Engineer: The target is a putative HNHc nuclease from Levilactobacillus.
Target sequence: MQLFLPVEKDPDGKLLINLSDVDPPTRRIIAGNVGQLAEIKFDDGRHISADQRKKVFALLHEIDRWSGNYVMDVTEHQMKYMFLRQRGLYEEFSLSNCSLEMASRFIEFLLGFCFAYNVPIATKVVDSIREQYGWDMYCLRYHCCMICGAHADIAHVHAVGIGRNRQTISHIGNYVMALCRKHHQEQHSKGIVTFMQDNQLKGVKVTSEVAKMLKLGNWRQEQGEDVEV
Starting nanobody, which is the first template: EVQLVESGGGLVQTGGSLRLSCTASGSILFFAELGWYRQVPGTQYELVAGINARGSTEYEDSVKGRFTISRDNAKNTLYLQMNSLKPEDTGMYYCAGEPIGDFDPSWGQGTQVTVSS

Modelled complex:
């Protein structure tokens, strides 16, 4: 259950959420879950940046060319419509002044659309989006190389050293990466630490949600290779 | 945000048929992937049948040739046609899917299928 409600402050500095406009059935569900953990996300008042706009229009251009529309206004309106309908919203938003969060979510949606429909994305666009807007998760989901976007297999990594000026303690955990044959061979030849540093990679930590995502949507499971650090 | 609601479960004799339906609160067209999952109590969820945005389908080996997954875009509905049902098909059946641009899958509440000897 997800709600969008204003947050108020009381005189004691506590954060308050006013439920008076929430329907009675939903209020009852909330009351039954008092004492449980909740996730709170704030709109910080920032608006779409010039960089975010460039990314949006780069992805819309790829979709426009792929679809055969060749009319950017049509493609923009189609993608906004799909995005808003997925969220149960019917009011258009402006790419000139929408919130930074709305812009980020829209870029994630456009990227997800490209992966779901196999829309080709130019290398320069890939380079600008890498490790942002869910790129790594989409690569894992759709078996695309996190570095170059070519077809990839899922590789399992048991330990990833994250160094910070040689004083940082290496963290060991279960991680996954999606790598094409070329980059998988590079990993083997350089070793995992050097490879990840050279390519500015962090991998994706295997959480229960990541494991479910890989299981739910993996119509063509590939065997992964475990890598020790 | 997007809710999925299943229907069409029930009690049926061995060799019978059922058709499960799944309706989305948003548009079913906006899912990157949709599927039917089943659970026998005390076990993990198993994918029964899936369909992606490109129309490709996949089936668990035990249901191939007996079950058919399909989408009706006009009715905003995902279907599972279940033929030649066996007692082993008994379980709670869930509609689930990954919305485009969202990595958190949506799950329905489930519909019970019971196949009697």
């Amino acid at each position: 259950m997800q709600l969008f409600l204003p947050v108020e402050k009381d005189p004691d500095g506590k954060l308050l959420i006013n439920l008076s406009d929430v329907d009675p059935p939903t209020r009852r569900i909330i009351a039954g879950n008092v004492g449980q953990l909740a996730e709170i996300k704030f709109d910080d008042g920032r608006h779409i940046s010039a960089d975010q706009r460039k990314k949006v229009f780069a992805l819309l251009h790829e979709i426009d060319r792929w679809s055969g529309n060749y009319v950017m206004d049509v493609t923009e309106h189609q993608m906004k419509y799909m995005f808003l309908r997925q969220r149960g919203l019917y009011e258009e938003f402006s790419l000139s002044n929408c919130s930074l969060e709305m812009a980020s979510r829209f870029i994630e949606f456009l990227l997800g659309f490209c992966f779901a429909y196999n829309v080709p994305i130019a290398t320069k666009v890939v380079d600008s989006i890498r490790e942002q807007y869910g790129w790594d998760m989409y690569c894992l989901r759709y078996h695309c190389c996190m570095i170059c976007g070519a077809h990839a297999d899922i590789a399992h990594v048991h330990a990833v050293g994250i160094g910070r000026n040689r004083q940082t303690i290496s963290h060991i955990g279960n991680y996954v990466m999606a790598l094409c044959r070329k980059h998988h061979q590079e990993q083997h030849s350089k070793g995992i630490v050097t490879f990840m540093q050279d390519n500015q990679l962090k991998g994706v930590k295997v959480t229960s949600e990541v494991a479910k995502m890989l299981k739910l949507g993996n119509w063509r499971q590939e065997q992964g290779e475990d890598v020790e650090v | 945000e997007v809710q999925l609601v299943e229907s069409g479960g029930g009690l049926v004799q061995t060799g019978g048929s059922l058709r499960l339906s799944c309706t989305a609160s948003g548009s079913i067209l906006f899912f990157a992937e949709l599927g039917w999952y089943r659970q026998v109590p005390g076990t993990q969820y198993e994918l029964v049948a899936g369909i992606n945005a490109r129309g490709s389908t996949e089936y668990e080996d035990s249901v191939k040739g007996r079950f058919t997954i399909s989408r009706d875009n006009a009715k905003n509905t995902l279907y599972l046609q279940m033929n030649s049902l066996k007692p082993e098909d008994t379980g709670m059946y869930y509609c689930a899917g990954e919305p485009i641009g969202d990595f958190d899958p949506s799950w329905g509440q489930g519909t019970q299928v019971t196949v009697s000897s």
The structures and the outcomes are all computed, not measured, so read every effect on binding as a model's prediction.

Engineer: The first step pairs two CDR3 mutations, Pro99 to Arg and Pro105 to Asp. What do they do to the binder's binding?

Analyst: Together they are predicted to enhance it, so both join the template. Numbers simply count along each chain. Binder Pro99 rests against target Gln86, and Arg99 does the same. Binder Pro105 touches target Leu216, whereas Asp105 has no steady contact. These contacts don't explain the gain, and nothing here separates the two mutations.

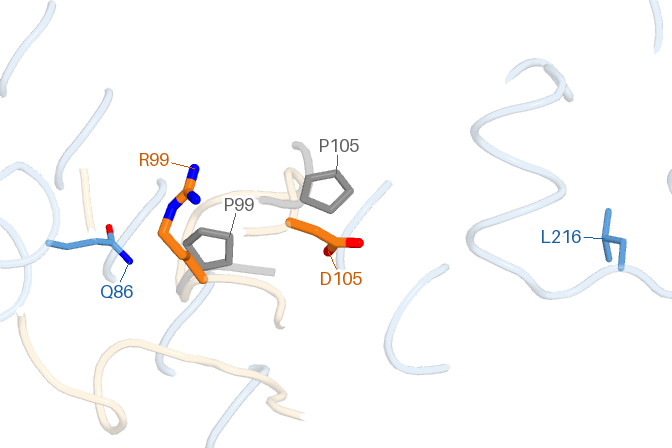
Pro99 to Arg and Pro105 to Asp, with the old side chains in gray, the new ones in orange and target residues Gln86 and Leu216 in blue. Here and below, any dashes link polar atoms that lie close in one sampled model; the description keeps to bonds found in a majority of the models.

Engineer: Next come Leu29 to Val in CDR1 and Arg54 to Tyr in CDR2. Does the binder now hold the target more or less avidly?

Analyst: Far less avidly, by prediction, so the template stays as it is. There, Leu29 lightly meets target Met82 and Tyr117. The Arg54 side chain hydrogen-bonds to the backbone of target Phe115 and Ala116 and lies against Tyr117 and Asn118. The variant gives no reliable modelled pose, so its own contacts can't be read. One inference is that tyrosine, lacking arginine's charge and most of its hydrogen-bonding groups, replaces it poorly. The Leu29 mutation could also contribute.

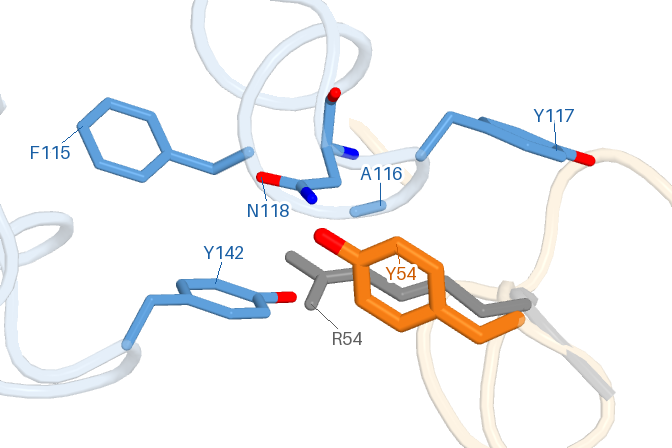
Arg54 to Tyr near target Phe115, Ala116, Tyr117 and Asn118, with the variant laid onto the earlier design's pose.

Engineer: Now two CDR3 mutations, Ile100 to Ser and Asp102 to Gly. Which word fits the variant's binding, stronger or weaker?

Analyst: Weaker, and by a wide margin in the predictions; the template is kept. Ile100 sits against target Phe109 and Phe113, and its backbone hydrogen-bonds to Gln86. Asp102 only grazes target Tyr138. Again the model finds no dependable pose for the variant. Serine is small and polar, so it probably suits those aromatic neighbours less well than isoleucine, though the pair is not split.

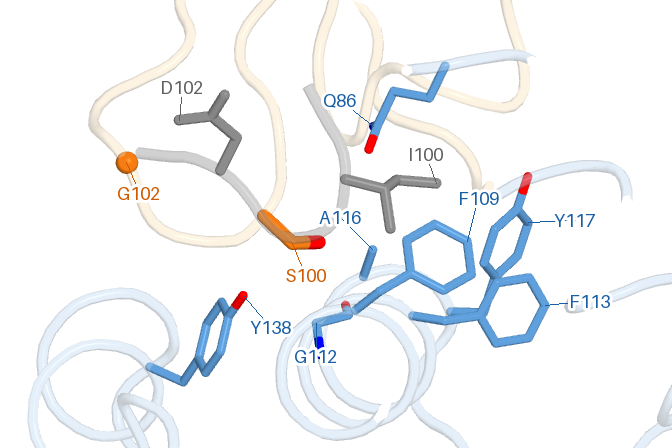
Ile100 to Ser and Asp102 to Gly near target Gln86, Phe109, Phe113 and Tyr138, with the variant laid onto the earlier design's pose.

Engineer: Arg54 to Lys in CDR2 and Phe103 to Arg in CDR3 come next. Do they damage the interface?

Analyst: Yes, binding is predicted to suffer, plainly though not drastically, and neither is carried forward. Lys54 still touches target Tyr117 but loses Arg54's hydrogen bonds to the Phe115 and Ala116 backbone, along with its contact to Asn118. Phe103 rests against target Met137 and Tyr138; Arg103 instead forms a salt bridge with Glu108 and a backbone hydrogen bond to Arg141. Elsewhere, binder Glu33 loses its salt bridge with target Arg141. The new charged contact probably doesn't repay these losses.

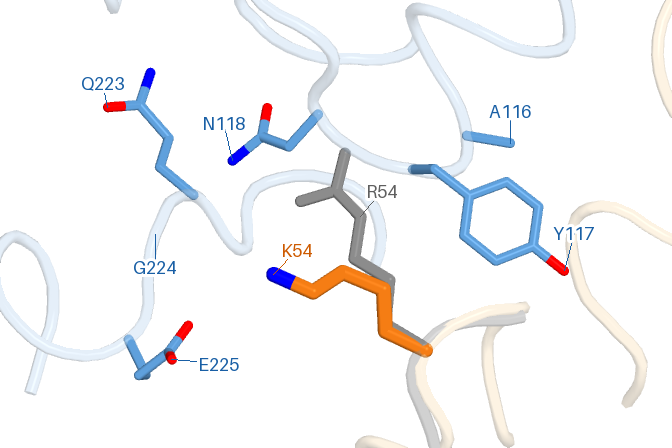
Arg54 to Lys near target Ala116, Tyr117 and Asn118, with the old binder laid onto the new pose.

Engineer: The next step combines Gly101 to Tyr and Phe103 to Leu, both in CDR3. Would you expect that to loosen the binder's hold?

Analyst: Yes, the predicted hold loosens severely, and the template is unchanged. In it, Gly101 brushes target Glu108, Phe109, Gly112 and Tyr138, while Phe103 covers Met137 and Tyr138. No trustworthy pose emerges for the variant. A bulky tyrosine may crowd a spot where glycine fits, but the loss of the Phe103 ring is an equally open explanation.

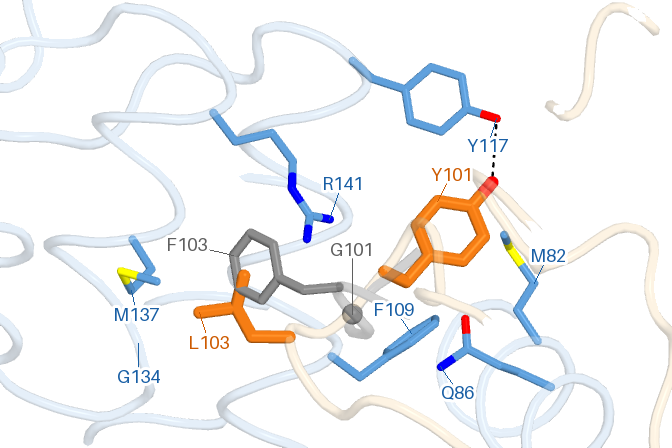
Gly101 to Tyr and Phe103 to Leu, drawn with target Gln86, Phe109, Met137 and Arg141 among the neighbours.

Engineer: What about Arg99 to Leu with Gly101 to Arg, again in CDR3? Would this variant hurt the binder's grip?

Analyst: Yes, the grip is predicted to be far weaker, so the template stands. Arg99 rests against target Gln86, and Gly101 makes the same light contacts as before. This variant's pose is also too uncertain to interpret. Arginine, like tyrosine, is much larger than glycine, so crowding at position 101 remains a plausible inference, not an isolated cause.

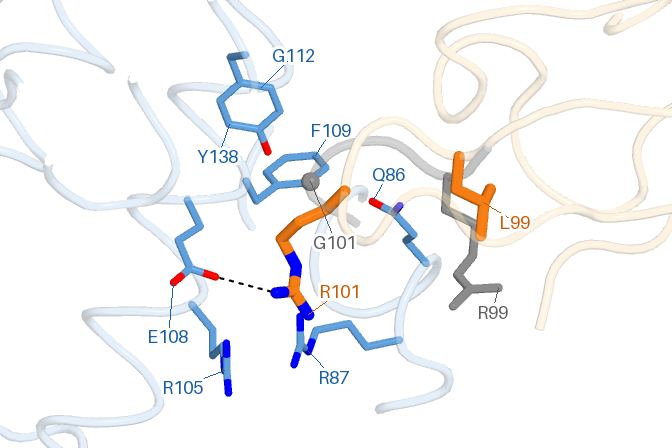
Gly101 to Arg and Arg99 to Leu, drawn with target Gln86, Glu108, Phe109, Gly112 and Tyr138 among the neighbours.

Engineer: Explain what Leu29 to Ile in CDR1 and Phe103 to Leu in CDR3 do to binding.

Analyst: They impair it greatly, according to the predictions, and are set aside. Ile29 keeps only a faint contact with target Tyr117. Leu103 still rests against Met137 and Tyr138 and gains a backbone hydrogen bond to Arg141. Two other binder residues gain as well: Arg99 hydrogen-bonds to the Gln86 backbone, and Asp105 forms a salt bridge with Arg141. Against that, Ala53 leaves target Ala116, and Arg54 loses its Phe115 hydrogen bond and its Asn118 contact. Leucine has no aromatic ring, which may matter at 103, but the contacts don't fully explain so large a drop.

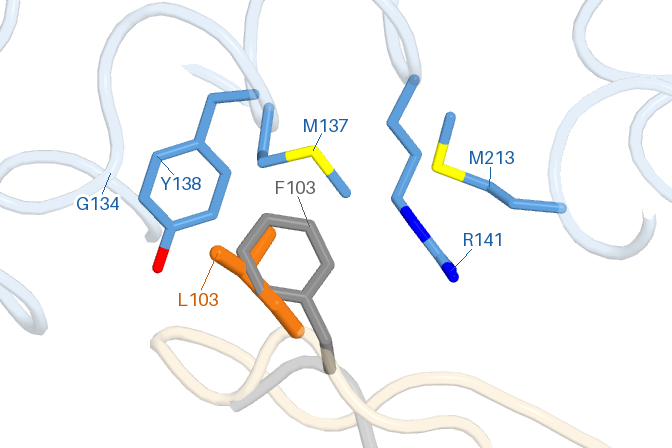
Phe103 to Leu beside target Met137, Tyr138 and Arg141.

Engineer: The next pair is Phe30 to Asn in CDR1 and Ser56 to Lys in CDR2. Is the target bound more or less avidly?

Analyst: More avidly, the predictions say, and both mutations enter the template. Phe30 lies against target Met82, Arg85 and Gln86. Asn30 keeps the Met82 contact and adds hydrogen bonds to the Met82 backbone and to Gln86. Position 56 has no steady contact before or after, while binder Ile100 now also meets target Ala116. Asparagine's polar side chain probably suits this hydrogen-bonding spot, though Lys56 may share the credit.

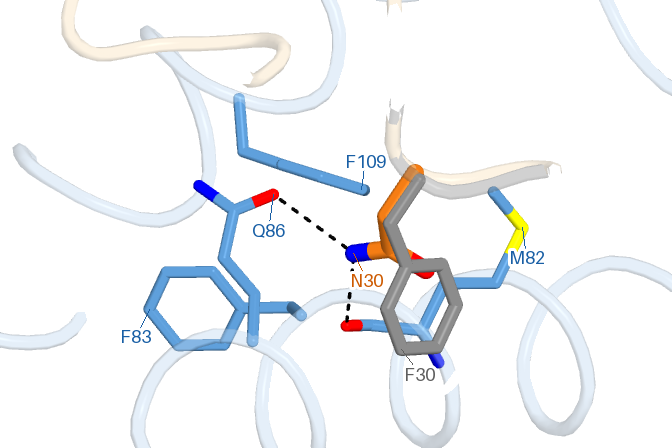
Phe30 to Asn near target Met82 and Gln86, with the old binder laid onto the new pose.

Engineer: On that template, try Glu58 to Lys in CDR2 with Asp104 to Tyr in CDR3. Stronger or weaker?

Analyst: Much weaker, by prediction, so neither is kept. Lys58 holds Glu58's contact with target Trp219 and adds a salt bridge to Glu222. Tyr104 reaches target Glu209, where Asp104 had no steady contact. But the whole pose shifts: binder Leu29 loses its backbone hydrogen bond to Tyr117, and Asn30 loses its Met82 contact and its hydrogen bond to Gln86. Small gains at Tyr37 and Glu98 don't offset this. Bulky Tyr104 may be what disturbs the fit, but this step alone can't show it.

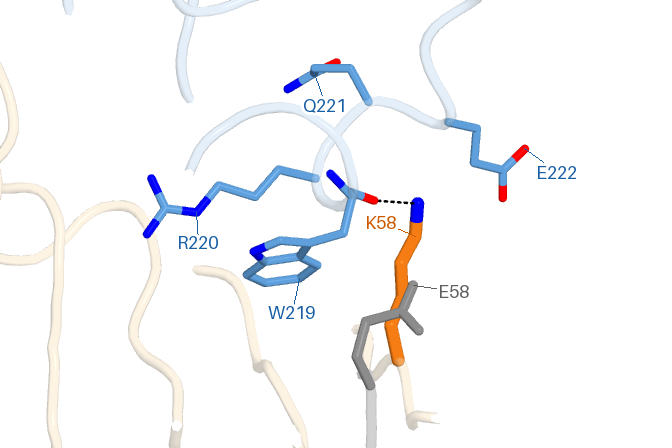
Glu58 to Lys near target Trp219 and Glu222.

Engineer: Does Gly50 to Glu in CDR2, with Arg99 to Ser in CDR3, damage the interface?

Analyst: No, binding is predicted to hold at about the same level, and the template is left alone. Gly50 only skims target Trp219, and Glu50 has no steady contact. Ser99 keeps a faint touch on Gln86, where Arg99 rests more fully. The larger Arg99 contact may therefore be dispensable, unless Glu50 masks a small loss.

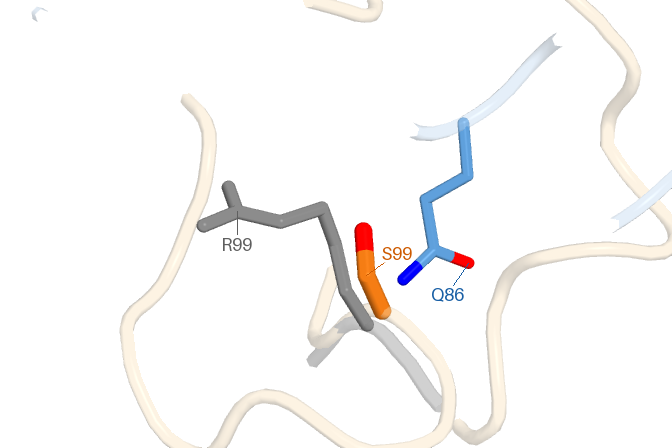
Arg99 to Ser beside target Gln86.

Engineer: Glu58 to Lys returns, this time with Asp102 to Tyr in CDR3. Would you expect the hold to loosen?

Analyst: No, the predicted hold tightens, and both mutations are carried forward. Lys58 stays against target Trp219. Tyr102 rests on Gln86, which Asp102 merely grazed, and its larger aromatic side chain plausibly offers more contact surface. Binder Asn52 also gains Trp219, and Glu98 gains contact with Arg141. The cost is Asn30's hydrogen bond to Gln86 and Arg99's contact there. Since Lys58 is tolerated here, it is unlikely to be the sole cause of the earlier failure with Tyr104.

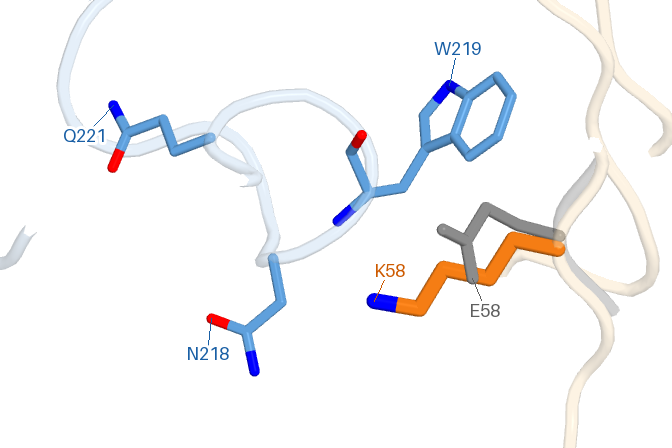
Glu58 to Lys near target Asn218, Trp219 and Gln221.

Engineer: Take that template and make Leu29 to Ile in CDR1 and Tyr102 to Asp in CDR3. Does the grip suffer?

Analyst: Yes, it is predicted to weaken badly, so the template keeps Leu29 and Tyr102. Leu29's backbone hydrogen bond to target Tyr117 disappears, leaving Ile29 with slight contacts. Asp102 leaves Gln86 and only grazes Tyr138. Asn30 also comes away from Met82, and Asn52 from Trp219. Losing the larger aromatic side chain at 102 probably contributes, in keeping with the previous step, but Ile29 is not ruled out.

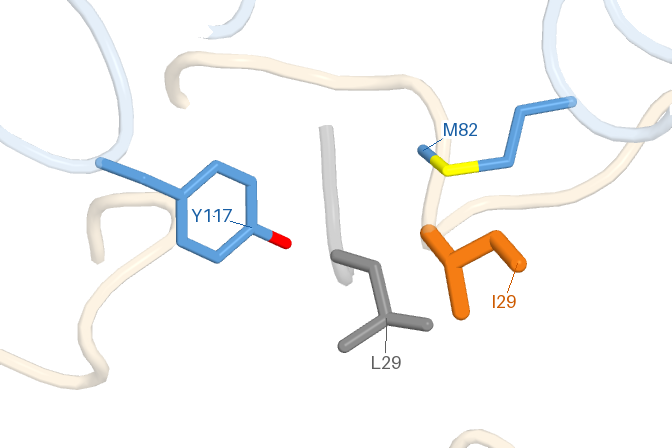
Leu29 to Ile near target Met82 and Tyr117.

Engineer: Explain the effect of Leu29 to Lys in CDR1 and Asn52 to Arg in CDR2.

Analyst: Binding is predicted to be strongly impaired, and the template stays. It has Leu29's backbone hydrogen bond to target Tyr117 and Asn52's contact with Trp219. With no credible pose for the variant, the fate of both is unknown. Arginine is much larger than asparagine and may not fit, but that is only an inference.

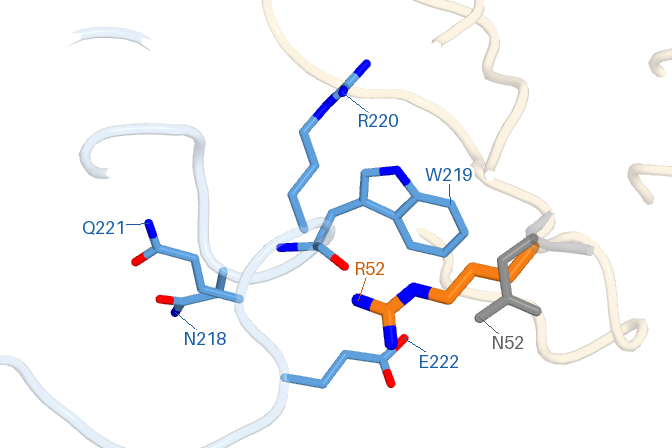
Asn52 to Arg near target Trp219, Arg220 and Glu222, with the variant laid onto the earlier design's pose.

Engineer: Leu29 to Val and Glu33 to Pro both fall in CDR1. More avid, or less?

Analyst: Far less avid in the predictions, and neither is adopted. Glu33 forms salt bridges with target Arg141 and Arg220 and rests against Trp219. Pro33 keeps contact with Trp219 and Arg220 but, being uncharged, cannot form salt bridges, which is a likely part of the loss. Val29 has no steady contact, and the pose shifts: Asn30 loses Met82 and Asn52 loses Trp219, despite new contacts from Tyr37 and Tyr102.

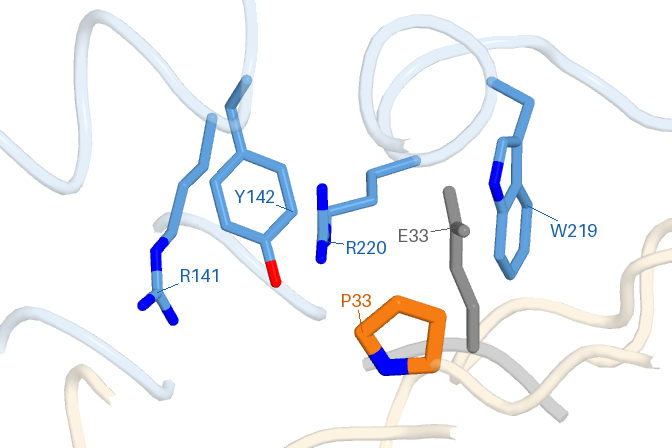
Glu33 to Pro near target Arg141, Trp219 and Arg220.

Engineer: Asn52 to Thr in CDR2 and Ile100 to Phe in CDR3: is the variant's binding stronger or weaker?

Analyst: Weaker by a large margin, as predicted, so the template is retained. Yet Thr52 still touches target Trp219, and Phe100 keeps all of Ile100's contacts and adds Met82. The one listed loss is binder Glu98's salt bridge with target Arg220. Phenylalanine may be too large for this spot, but the contacts explain the result poorly.

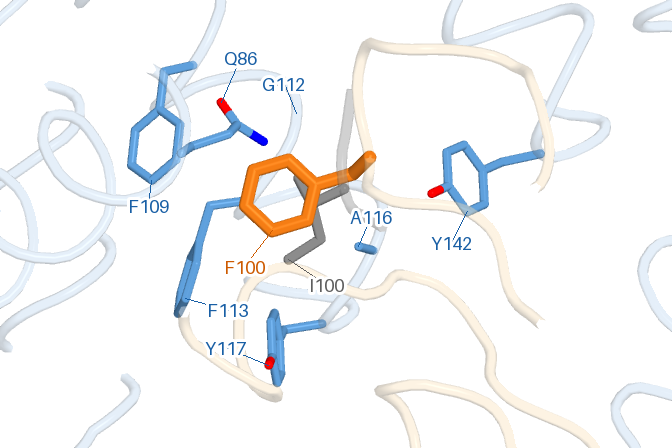
Ile100 to Phe near target Gln86, Phe109, Phe113 and Ala116.

Engineer: Would Ala53 to Leu and Lys56 to Arg, both in CDR2, damage the interface?

Analyst: Yes, the predicted damage is large, and the template is unchanged. Arg56 preserves Lys56's salt bridge with target Glu222. Leu53 keeps Tyr117 but loses Ala116. Three hydrogen bonds also vanish: from Leu29's backbone to Tyr117, from Asn30 to the Met82 backbone, and from Arg54 to the Phe115 backbone. With the charge at 56 intact, the added bulk at 53 is the likelier culprit, though not a proven one.

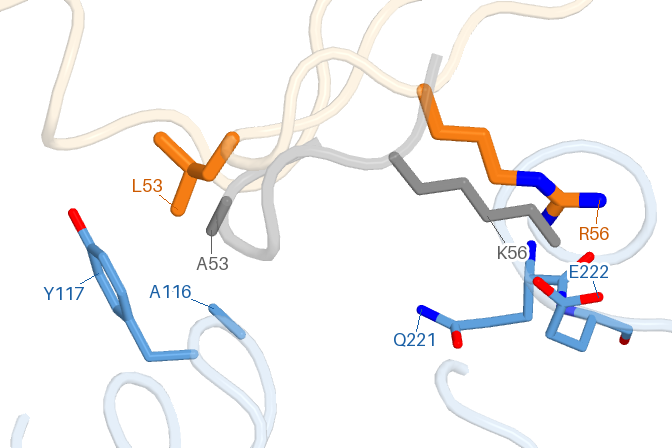
Lys56 to Arg and Ala53 to Leu near target Ala116, Tyr117 and Glu222.

Engineer: And Leu29 to Ser in CDR1 with Lys56 to Ile in CDR2? Does the hold loosen?

Analyst: Yes, very markedly by prediction, and neither is kept. Uncharged Ile56 can't form the salt bridge with target Glu222, a plausible part of the loss. Ser29 barely meets Tyr117 and lacks the backbone hydrogen bond. The pose shifts, costing Asn30 its Met82 contacts and Asn52 its Trp219 contact.

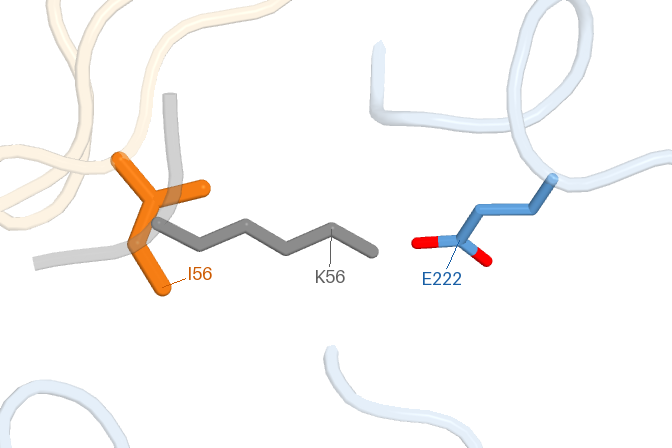
Lys56 to Ile near target Glu222.

Engineer: So which design finishes on top?

Analyst: The template carrying Asn30, Lys56, Lys58, Arg99, Tyr102 and Asp105, which is predicted to bind far better than the starting nanobody.
Final sequence: EVQLVESGGGLVQTGGSLRLSCTASGSILNFAELGWYRQVPGTQYELVAGINARGKTKYEDSVKGRFTISRDNAKNTLYLQMNSLKPEDTGMYYCAGERIGYFDDSWGQGTQVTVSS

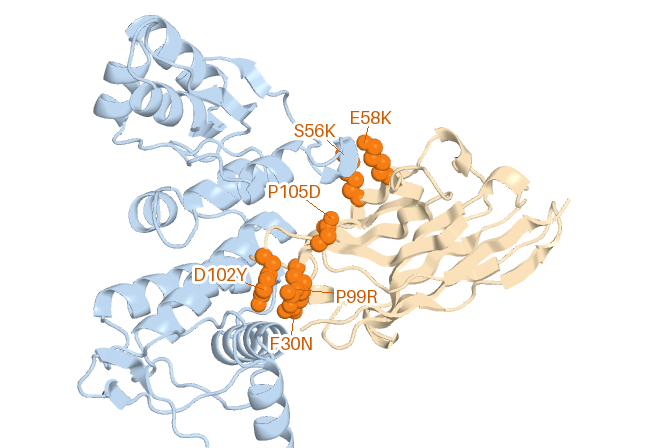
The whole final complex, with the target in pale blue, the binder in pale orange and the side chains that differ from the start as orange spheres.

Engineer: What does this target want from a binder?

Analyst: The predictions favor acidic side chains facing target Arg141 and Arg220: Glu33, Glu98 and Asp105 fill that role in the final model. They favor Lys56 opposite Glu222, and Arg54 for its hydrogen bonds to the target backbone, since both Tyr and Lys there come with losses.

In CDR3, keep Ile100, because smaller polar Ser and larger Phe both appear in failing pairs. Keep aromatic Phe103 against Met137 and Tyr138, and prefer Tyr102 beside Gln86. In CDR1, Asn30 suits the polar contacts near Met82. Position 99 looks more forgiving.

Avoid bulk at Gly101 and Ala53, and be wary of Tyr at 104. Leave Leu29 and Asn52 alone: every replacement tried at either falls in a strongly weakened variant. These mutations were always made in pairs, so such cautions are good bets, not settled rules.